Client: What is the target, and how does the starting design sit on it?

Consultant: The target is a tautomerase enzyme from Actinomycetes, possibly just one domain of it: MPLVRVDIHEPLAALRPQMSEAIHSALVDGWEMPADDLFQIFQVHQPGDLFYSRTFPDADRTDVVFVQILAYTGYSPEVKQRGAELIADRLAALGIKRDDILIALSENGDGDWLAPSKEA

The starting design is an 86-residue minibinder: SSSEEDERRAEEFLERFKAASPEERRELVDEVFERLGDPNRIRALLANAMAAAGVKNFREVREKFEDIKDPRERFLAVADYLVENQ

A model of the two together, with the target as the first chain:
Amino acid sequence: MPLVRVDIHEPLAALRPQMSEAIHSALVDGWEMPADDLFQIFQVHQPGDLFYSRTFPDADRTDVVFVQILAYTGYSPEVKQRGAELIADRLAALGIKRDDILIALSENGDGDWLAPSKEA
Amino acid sequence: SSSEEDERRAEEFLERFKAASPEERRELVDEVFERLGDPNRIRALLANAMAAAGVKNFREVREKFEDIKDPRERFLAVADYLVENQ
Repeated sequence: MPLVRVDIHEPLAALRPQMSEAIHSALVDGWEMPADDLFQIFQVHQPGDLFYSRTFPDADRTDVVFVQILAYTGYSPEVKQRGAELIADRLAALGIKRDDILIALSENGDGDWLAPSKEA
Repeated sequence: SSSEEDERRAEEFLERFKAASPEERRELVDEVFERLGDPNRIRALLANAMAAAGVKNFREVREKFEDIKDPRERFLAVADYLVENQ
């Protein structure tokens, strides 16, 4: 059910397949996401497209990676944090600087999704 | 519902489940599946329950019960594991 959007600069573009796997496996492992529930958008940006603080609130960023997740509601605060931390850990394992990773979660609920089903 | 309410609901489920007899446990799982209905809500409740039970690695728990194909029976087996081993 989650829809993921990842915004990166060109130097990371070749890593998109590995980043996709890192994020998806983290959601499977941390949120009990079905393995086939994979919906992700990657956008590669030119220099000057992304604006970000290099230090706020307590970071040392050189090349930001934005991960936005829109997910169906129902998760506790702890589970949401575990999933985010697992994403950050697995992206960092690819050589992405941990301080560059910024993850934001938004939730929605009943009536907020349209997806194909077997009926109709 | 708020994230804190979802956490409390998982804690309450575990407390009721732990106190229940084996037959009552099946009835509790039946109630969860009927009341929630939506697979997304059921998966979230299970994840919340694993966190509340102190599980560090959800994948390890999921793998122990992956041979159970029926989602309701798998949920029951995981819940049994959570209250008896964690």

Every structure and binding effect described here is computed rather than measured. The binder's first and third helices meet the target's stretch from Tyr72 to Val79, while its fourth lies against target residues Val28 to Glu32. Each mutant is compared with the template, the best binder so far.

Client: What happens with asparagine 40 to aspartate and asparagine 48 to phenylalanine?

Consultant: The pair is predicted to impair binding severely, leaving no reliable bound structure. In the template's third helix, Asn40 rests on target Tyr72, while Asn48 hydrogen-bonds to target Ser76 and the Gly74 backbone. A phenyl ring cannot make those bonds, though aspartate may share the blame.

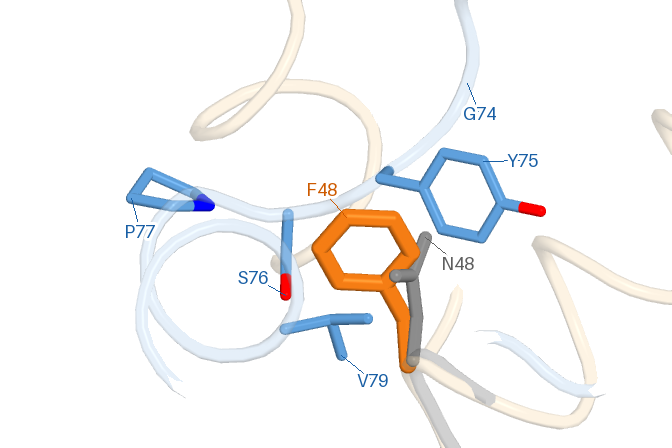
Asparagine 48 to phenylalanine, overlaid on the template's pose, with the old side chain gray, the new orange and target Gly74 to Pro77 blue. Each close-up shows one of several predicted models, with close polar atoms joined by dashes; only those that persist from model to model count as bonds in the text.

Client: And glutamate 4 to aspartate with methionine 50 to leucine?

Consultant: These replacements are predicted to be harmless, but bring no gain. Binder position 4 only grazes target Pro77 either way, and leucine takes over methionine's contact with target Glu32. The starting design remains the template.

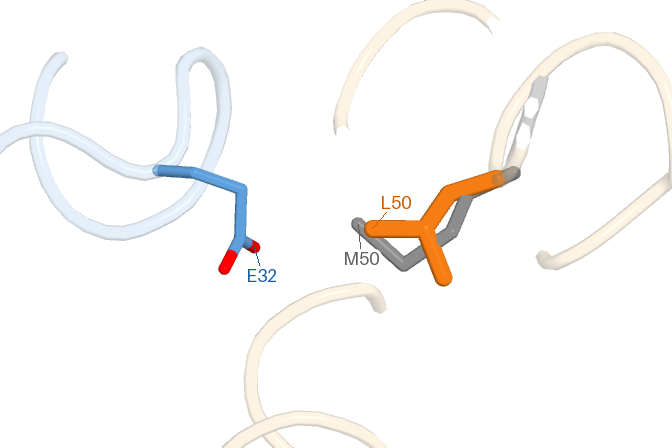
Methionine 50 to leucine beside target Glu32.

Client: What about serine 3 to tyrosine and aspartate 38 to phenylalanine?

Consultant: This mutant is predicted to weaken binding greatly. Tyrosine keeps serine's contact with target Pro77 but loses its hydrogen bond to target Lys80. In a binder loop, Phe38 reaches target Tyr72 and removes a negative charge near target Asp110. That looks favorable, so the first helix may be the trouble.

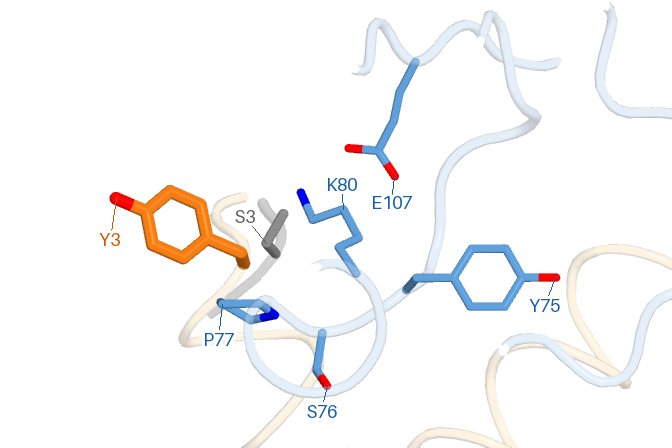
Serine 3 to tyrosine near target Pro77 and Lys80.

Client: How do arginine 41 to tyrosine and asparagine 48 to tryptophan fare?

Consultant: They are predicted to be very harmful, and no convincing complex emerges. Binder Arg41 normally leans on target Tyr72 and forms a salt bridge with target Asp110, which tyrosine cannot do. Tryptophan is probably too bulky for Asn48's place against the target loop.

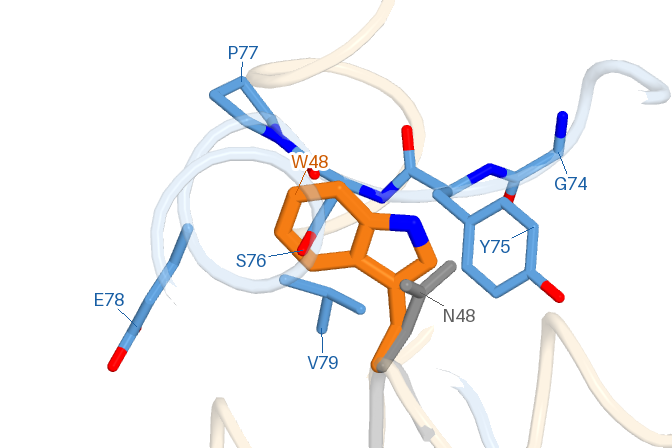
Asparagine 48 to tryptophan, overlaid on the template's pose near target Gly74 to Val79.

Client: What of asparagine 40 to isoleucine with arginine 62 to tyrosine?

Consultant: Binding is predicted to weaken. Ile40 keeps the contact with target Tyr72 and adds target Met1. In the fourth helix, however, Arg62 forms salt bridges with target Asp29 and Glu32 and hydrogen-bonds to the target's Val28 backbone. Tyrosine merely rests on Glu32, which plausibly explains the loss.

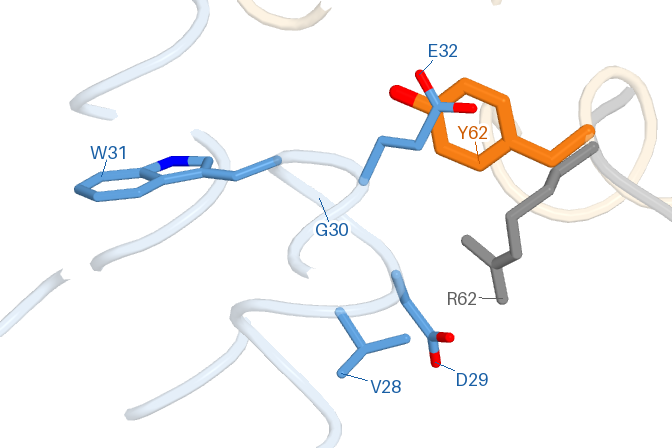
Arginine 62 to tyrosine near target Val28, Asp29 and Glu32.

Client: And lysine 56 to leucine with phenylalanine 58 to valine?

Consultant: Predicted binding is essentially unchanged. Leu56 gives up lysine's faint contact with target Arg82. Val58 loses the ring's contacts with target Gly30 and Val79 but keeps Arg82 and reaches Asp29. Binder Arg62 loses its bridge to target Glu32, though new packing by binder Leu46 and Ala47 may compensate.

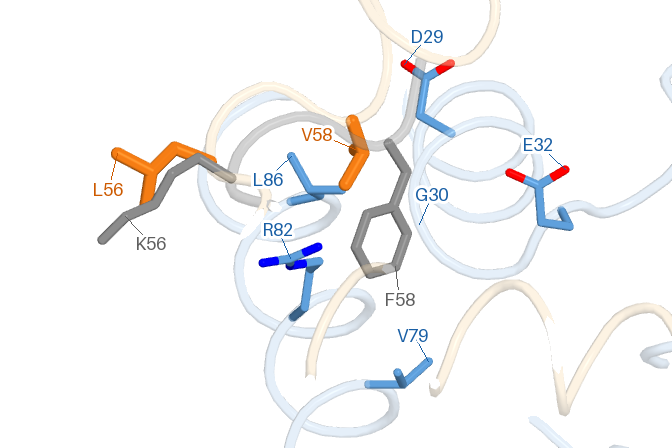
Phenylalanine 58 to valine and lysine 56 to leucine near target Asp29, Val79 and Arg82.

Client: What do glutamate 4 to glycine and aspartate 6 to alanine do?

Consultant: They are predicted to impair binding. Ala6 only brushes the target loop where aspartate sits against Gly74, and binder Glu7 leaves target Ser76. Position 4 has little contact to lose, but flexible glycine may loosen the first helix.

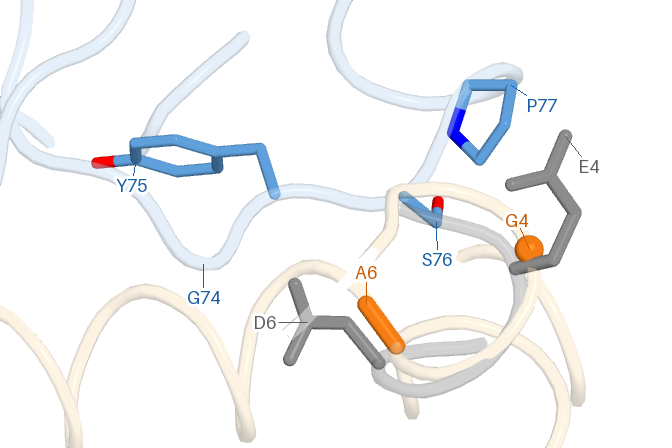
Aspartate 6 to alanine and glutamate 4 to glycine near target Gly74 to Pro77.

Client: How about aspartate 6 to asparagine and asparagine 40 to tyrosine?

Consultant: This pair is predicted to improve binding, and the mutant becomes the template. Unlike aspartate, asparagine can donate hydrogen bonds, and Asn6 bonds to the target backbone at Gly74 and Tyr75. The longer Tyr40 trades target Tyr72 for Met1 and Asp37, hydrogen-bonding to the latter. Either replacement could be responsible, or both.

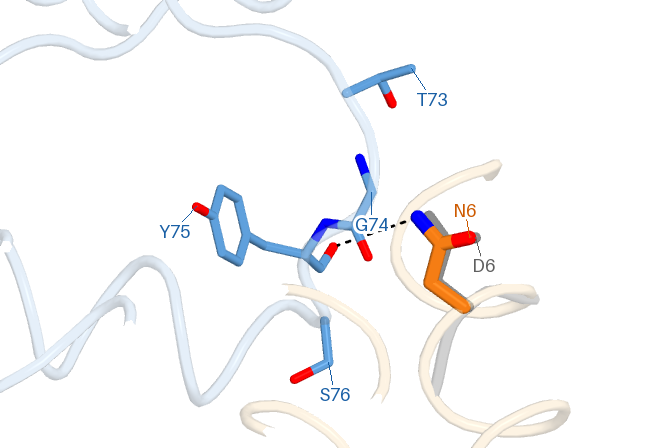
Aspartate 6 to asparagine beside target Gly74 and Tyr75.

Client: What about serine 3 to alanine with asparagine 48 to arginine?

Consultant: A large loss of binding is predicted, with no trustworthy placement of the binder. Alanine lacks the hydroxyl that bonds to target Lys80. Arginine can donate hydrogen bonds, but is probably too long to reproduce those of Asn48 at target Gly74 and Ser76.

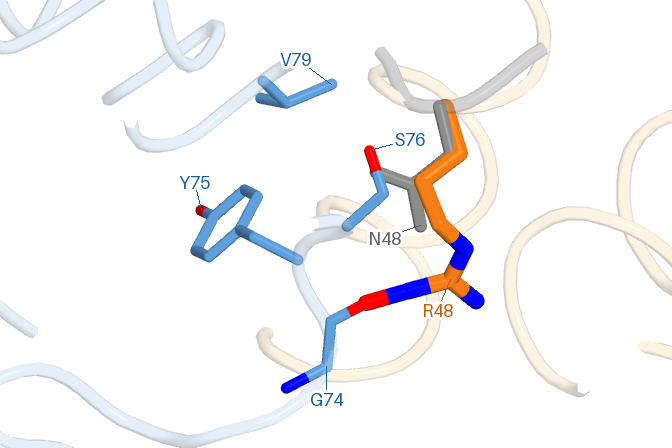
Asparagine 48 to arginine near target Gly74, Tyr75 and Ser76.

Client: And serine 21 to asparagine with arginine 59 to lysine?

Consultant: Together they are predicted to be harmless, without displacing the template. Binder position 21 lies in a loop with no lasting target contact. Lys59 still touches target Asp29, losing arginine's salt bridge there but also its closeness to the positive target Arg90, changes that may cancel.

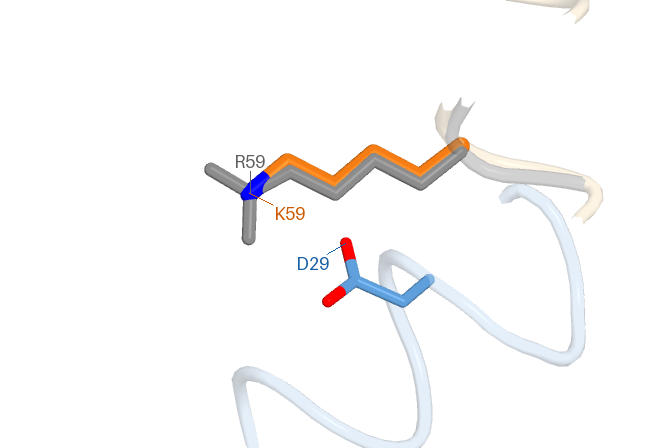
Arginine 59 to lysine beside target Asp29.

Client: What follows from asparagine 48 to valine and phenylalanine 58 to valine?

Consultant: The mutant is predicted to impair binding drastically, and its bound position is uncertain. Since Val58 is tolerated in an earlier mutant, suspicion falls on binder position 48. Valine is small but nonpolar, suggesting that target Gly74 and Ser76 need hydrogen bonds as well as a fit.

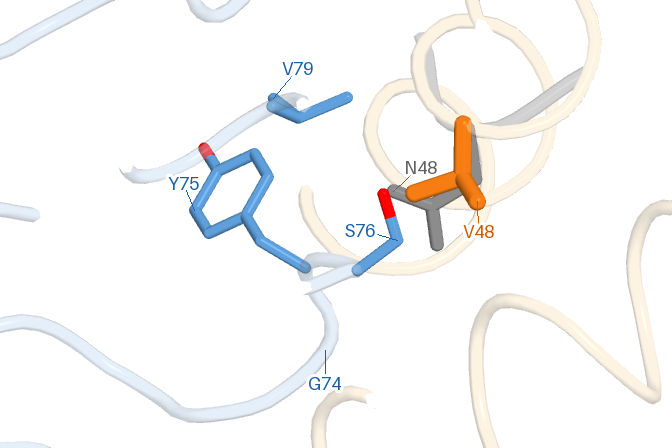
Asparagine 48 to valine, overlaid on the template's pose near target Gly74 to Ser76.

Client: How do serine 2 to proline and arginine 59 to methionine compare?

Consultant: They are predicted to be harmful. Binder position 2 just skims target Thr73 before and after. Met59 stays against target Asp29 without a salt bridge. So does the tolerated lysine, so the cost may come from losing the positive charge altogether, or from proline altering the helix's start.

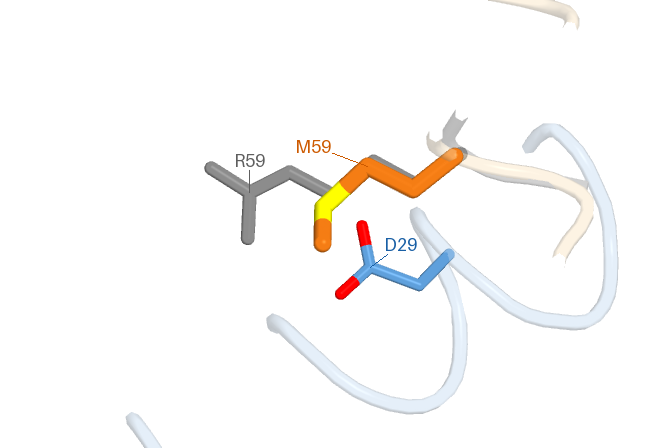
Arginine 59 to methionine beside target Asp29.

Client: And methionine 50 to leucine with arginine 62 to leucine?

Consultant: Weaker binding is predicted. Leu62 touches target Glu32 but forfeits arginine's salt bridges and backbone hydrogen bond, and binder Arg59 loses its packing against target Asp29. Leu50 also leaves Glu32, but it is tolerated in an earlier mutant, making Arg62 the likelier loss.

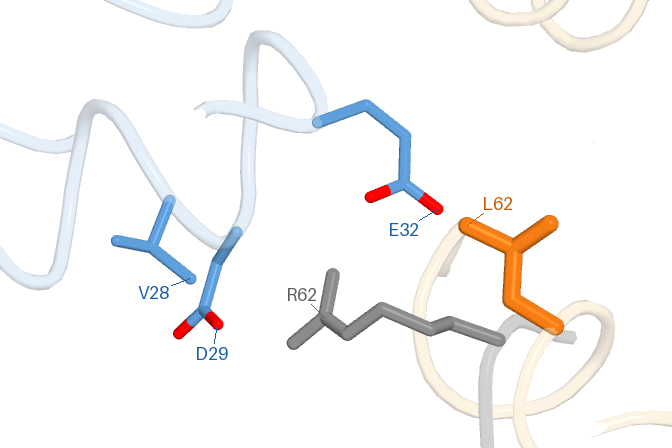
Arginine 62 to leucine near target Val28, Asp29 and Glu32.

Client: What about asparagine 6 to tyrosine and glutamate 7 to arginine?

Consultant: The pair is predicted to be neutral, so the template stays. Tyr6 exchanges asparagine's backbone hydrogen bonds for broader contact with target Thr73 to Tyr75. Arg7 turns a like-charge encounter with target Glu78 into a salt bridge. Gains and losses may simply balance.

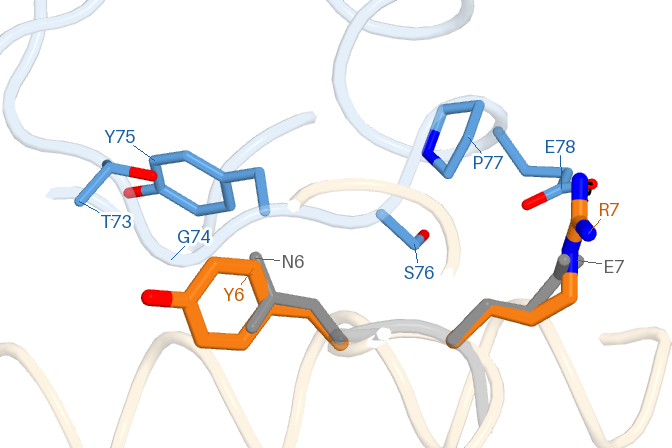
Asparagine 6 to tyrosine and glutamate 7 to arginine along target Thr73 to Glu78.

Client: What happens with arginine 41 to tyrosine and alanine 44 to threonine?

Consultant: These are predicted to weaken binding. Tyr41 loses arginine's hydrogen bond to target Tyr72 and salt bridge with target Asp110. Thr44 keeps alanine's contacts with target Gly74 and Tyr75, though its branch may crowd them. Binder Tyr40 also changes partners, losing its bond to target Asp37.

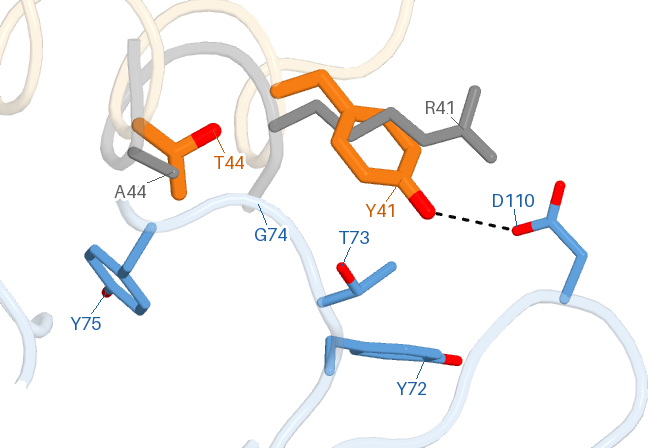
Arginine 41 to tyrosine and alanine 44 to threonine near target Tyr72 to Tyr75 and Asp110.

Client: And arginine 41 to proline with asparagine 48 to tryptophan?

Consultant: This is predicted to be severely harmful, with no dependable complex. Proline removes Arg41's links to target Tyr72 and Asp110 and may distort the third helix, while tryptophan again displaces the amide that grips the target loop.

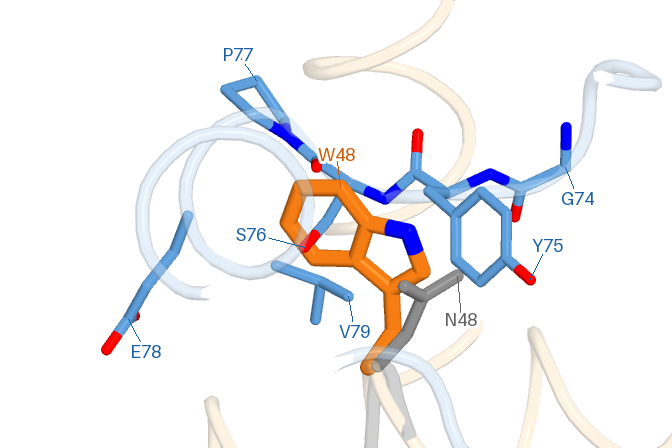
Asparagine 48 to tryptophan, overlaid on the template's pose beside target Gly74 to Val79.

Client: How about alanine 44 to valine and phenylalanine 58 to glutamate?

Consultant: The mutant is predicted to weaken binding sharply. Glu58 gains a salt bridge with target Arg82 but abandons the ring's packing on Gly30, Val79 and Arg82. Val44 still meets target Gly74 and Tyr75, yet binder Asn48 loses its bond to the Ser76 side chain. Crowding by valine could explain that, though neither replacement is isolated.

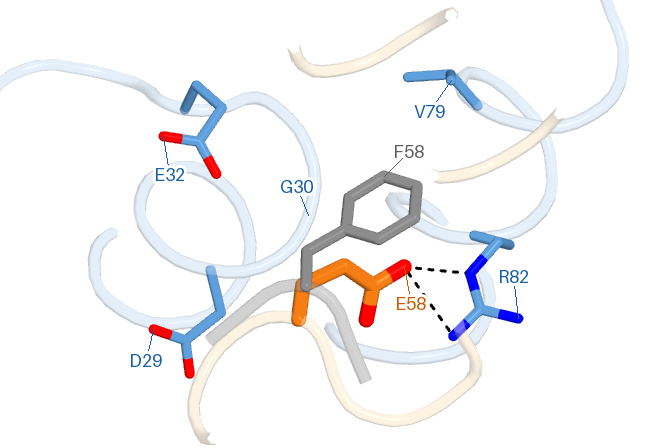
Phenylalanine 58 to glutamate near target Gly30, Val79 and Arg82.

Client: What of aspartate 38 to asparagine and alanine 51 to aspartate?

Consultant: They are predicted to strengthen binding, giving a new template. Neutral Asn38 settles against target Tyr72, which aspartate hardly reaches. Where Ala51 touches target Glu78, Asp51 contacts target Val79 and forms a salt bridge with Arg82. These gains apparently outweigh its like charge near Glu78 and the loss of Val79 contacts by binder Ala47 and Phe58.

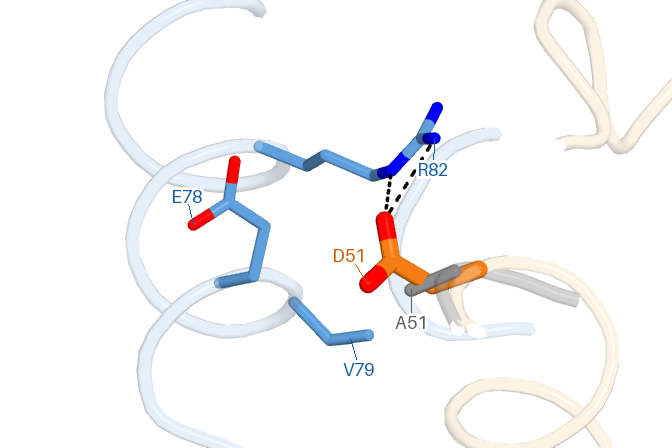
Alanine 51 to aspartate among target Glu78, Val79 and Arg82.

Client: Which design is best overall?

Consultant: That latest template, carrying Asn6, Asn38, Tyr40 and Asp51, is predicted to bind far better than the start, with a confidently modelled interface: SSSEENERRAEEFLERFKAASPEERRELVDEVFERLGNPYRIRALLANAMDAAGVKNFREVREKFEDIKDPRERFLAVADYLVENQ

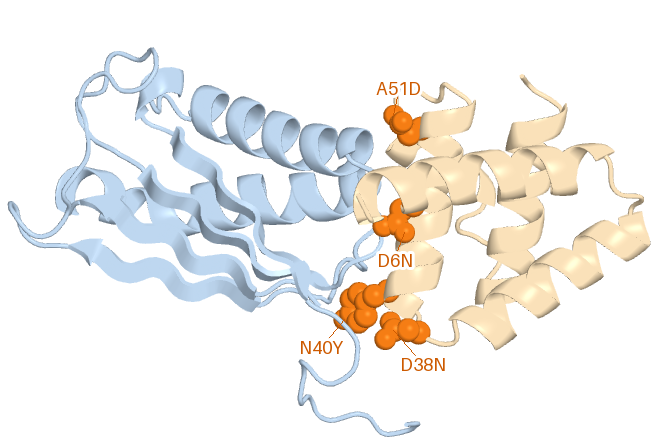
The final complex, with the target pale blue, the binder pale orange and the replaced side chains as orange spheres.

Client: So what does this target want from a binder?

Consultant: The predictions favor compact polar side chains along the target's Gly74 to Ser76 loop, above all binder Asn48, with small Ala44 beside it. Asn6 bonds to the same backbone, although tyrosine is tolerated there alongside Arg7. Binder Ser3 supplies a hydroxyl for target Lys80, and Asn38, Tyr40 and Arg41 gather around target Tyr72.

They also favor matched charges: binder Arg62 and a positive residue at 59 facing the target's acidic Asp29 and Glu32 patch, and binder Asp51 facing target Arg82. Binder position 58 accepts phenylalanine or valine.

Avoid replacing Asn48 with bulky or nonpolar residues, enlarging Ala44, putting glutamate at 58, or giving up Ser3, Arg41 or Arg62. These warnings are inferences from paired replacements, and the strongest concerns Asn48, since every mutant lacking it loses a credible predicted complex.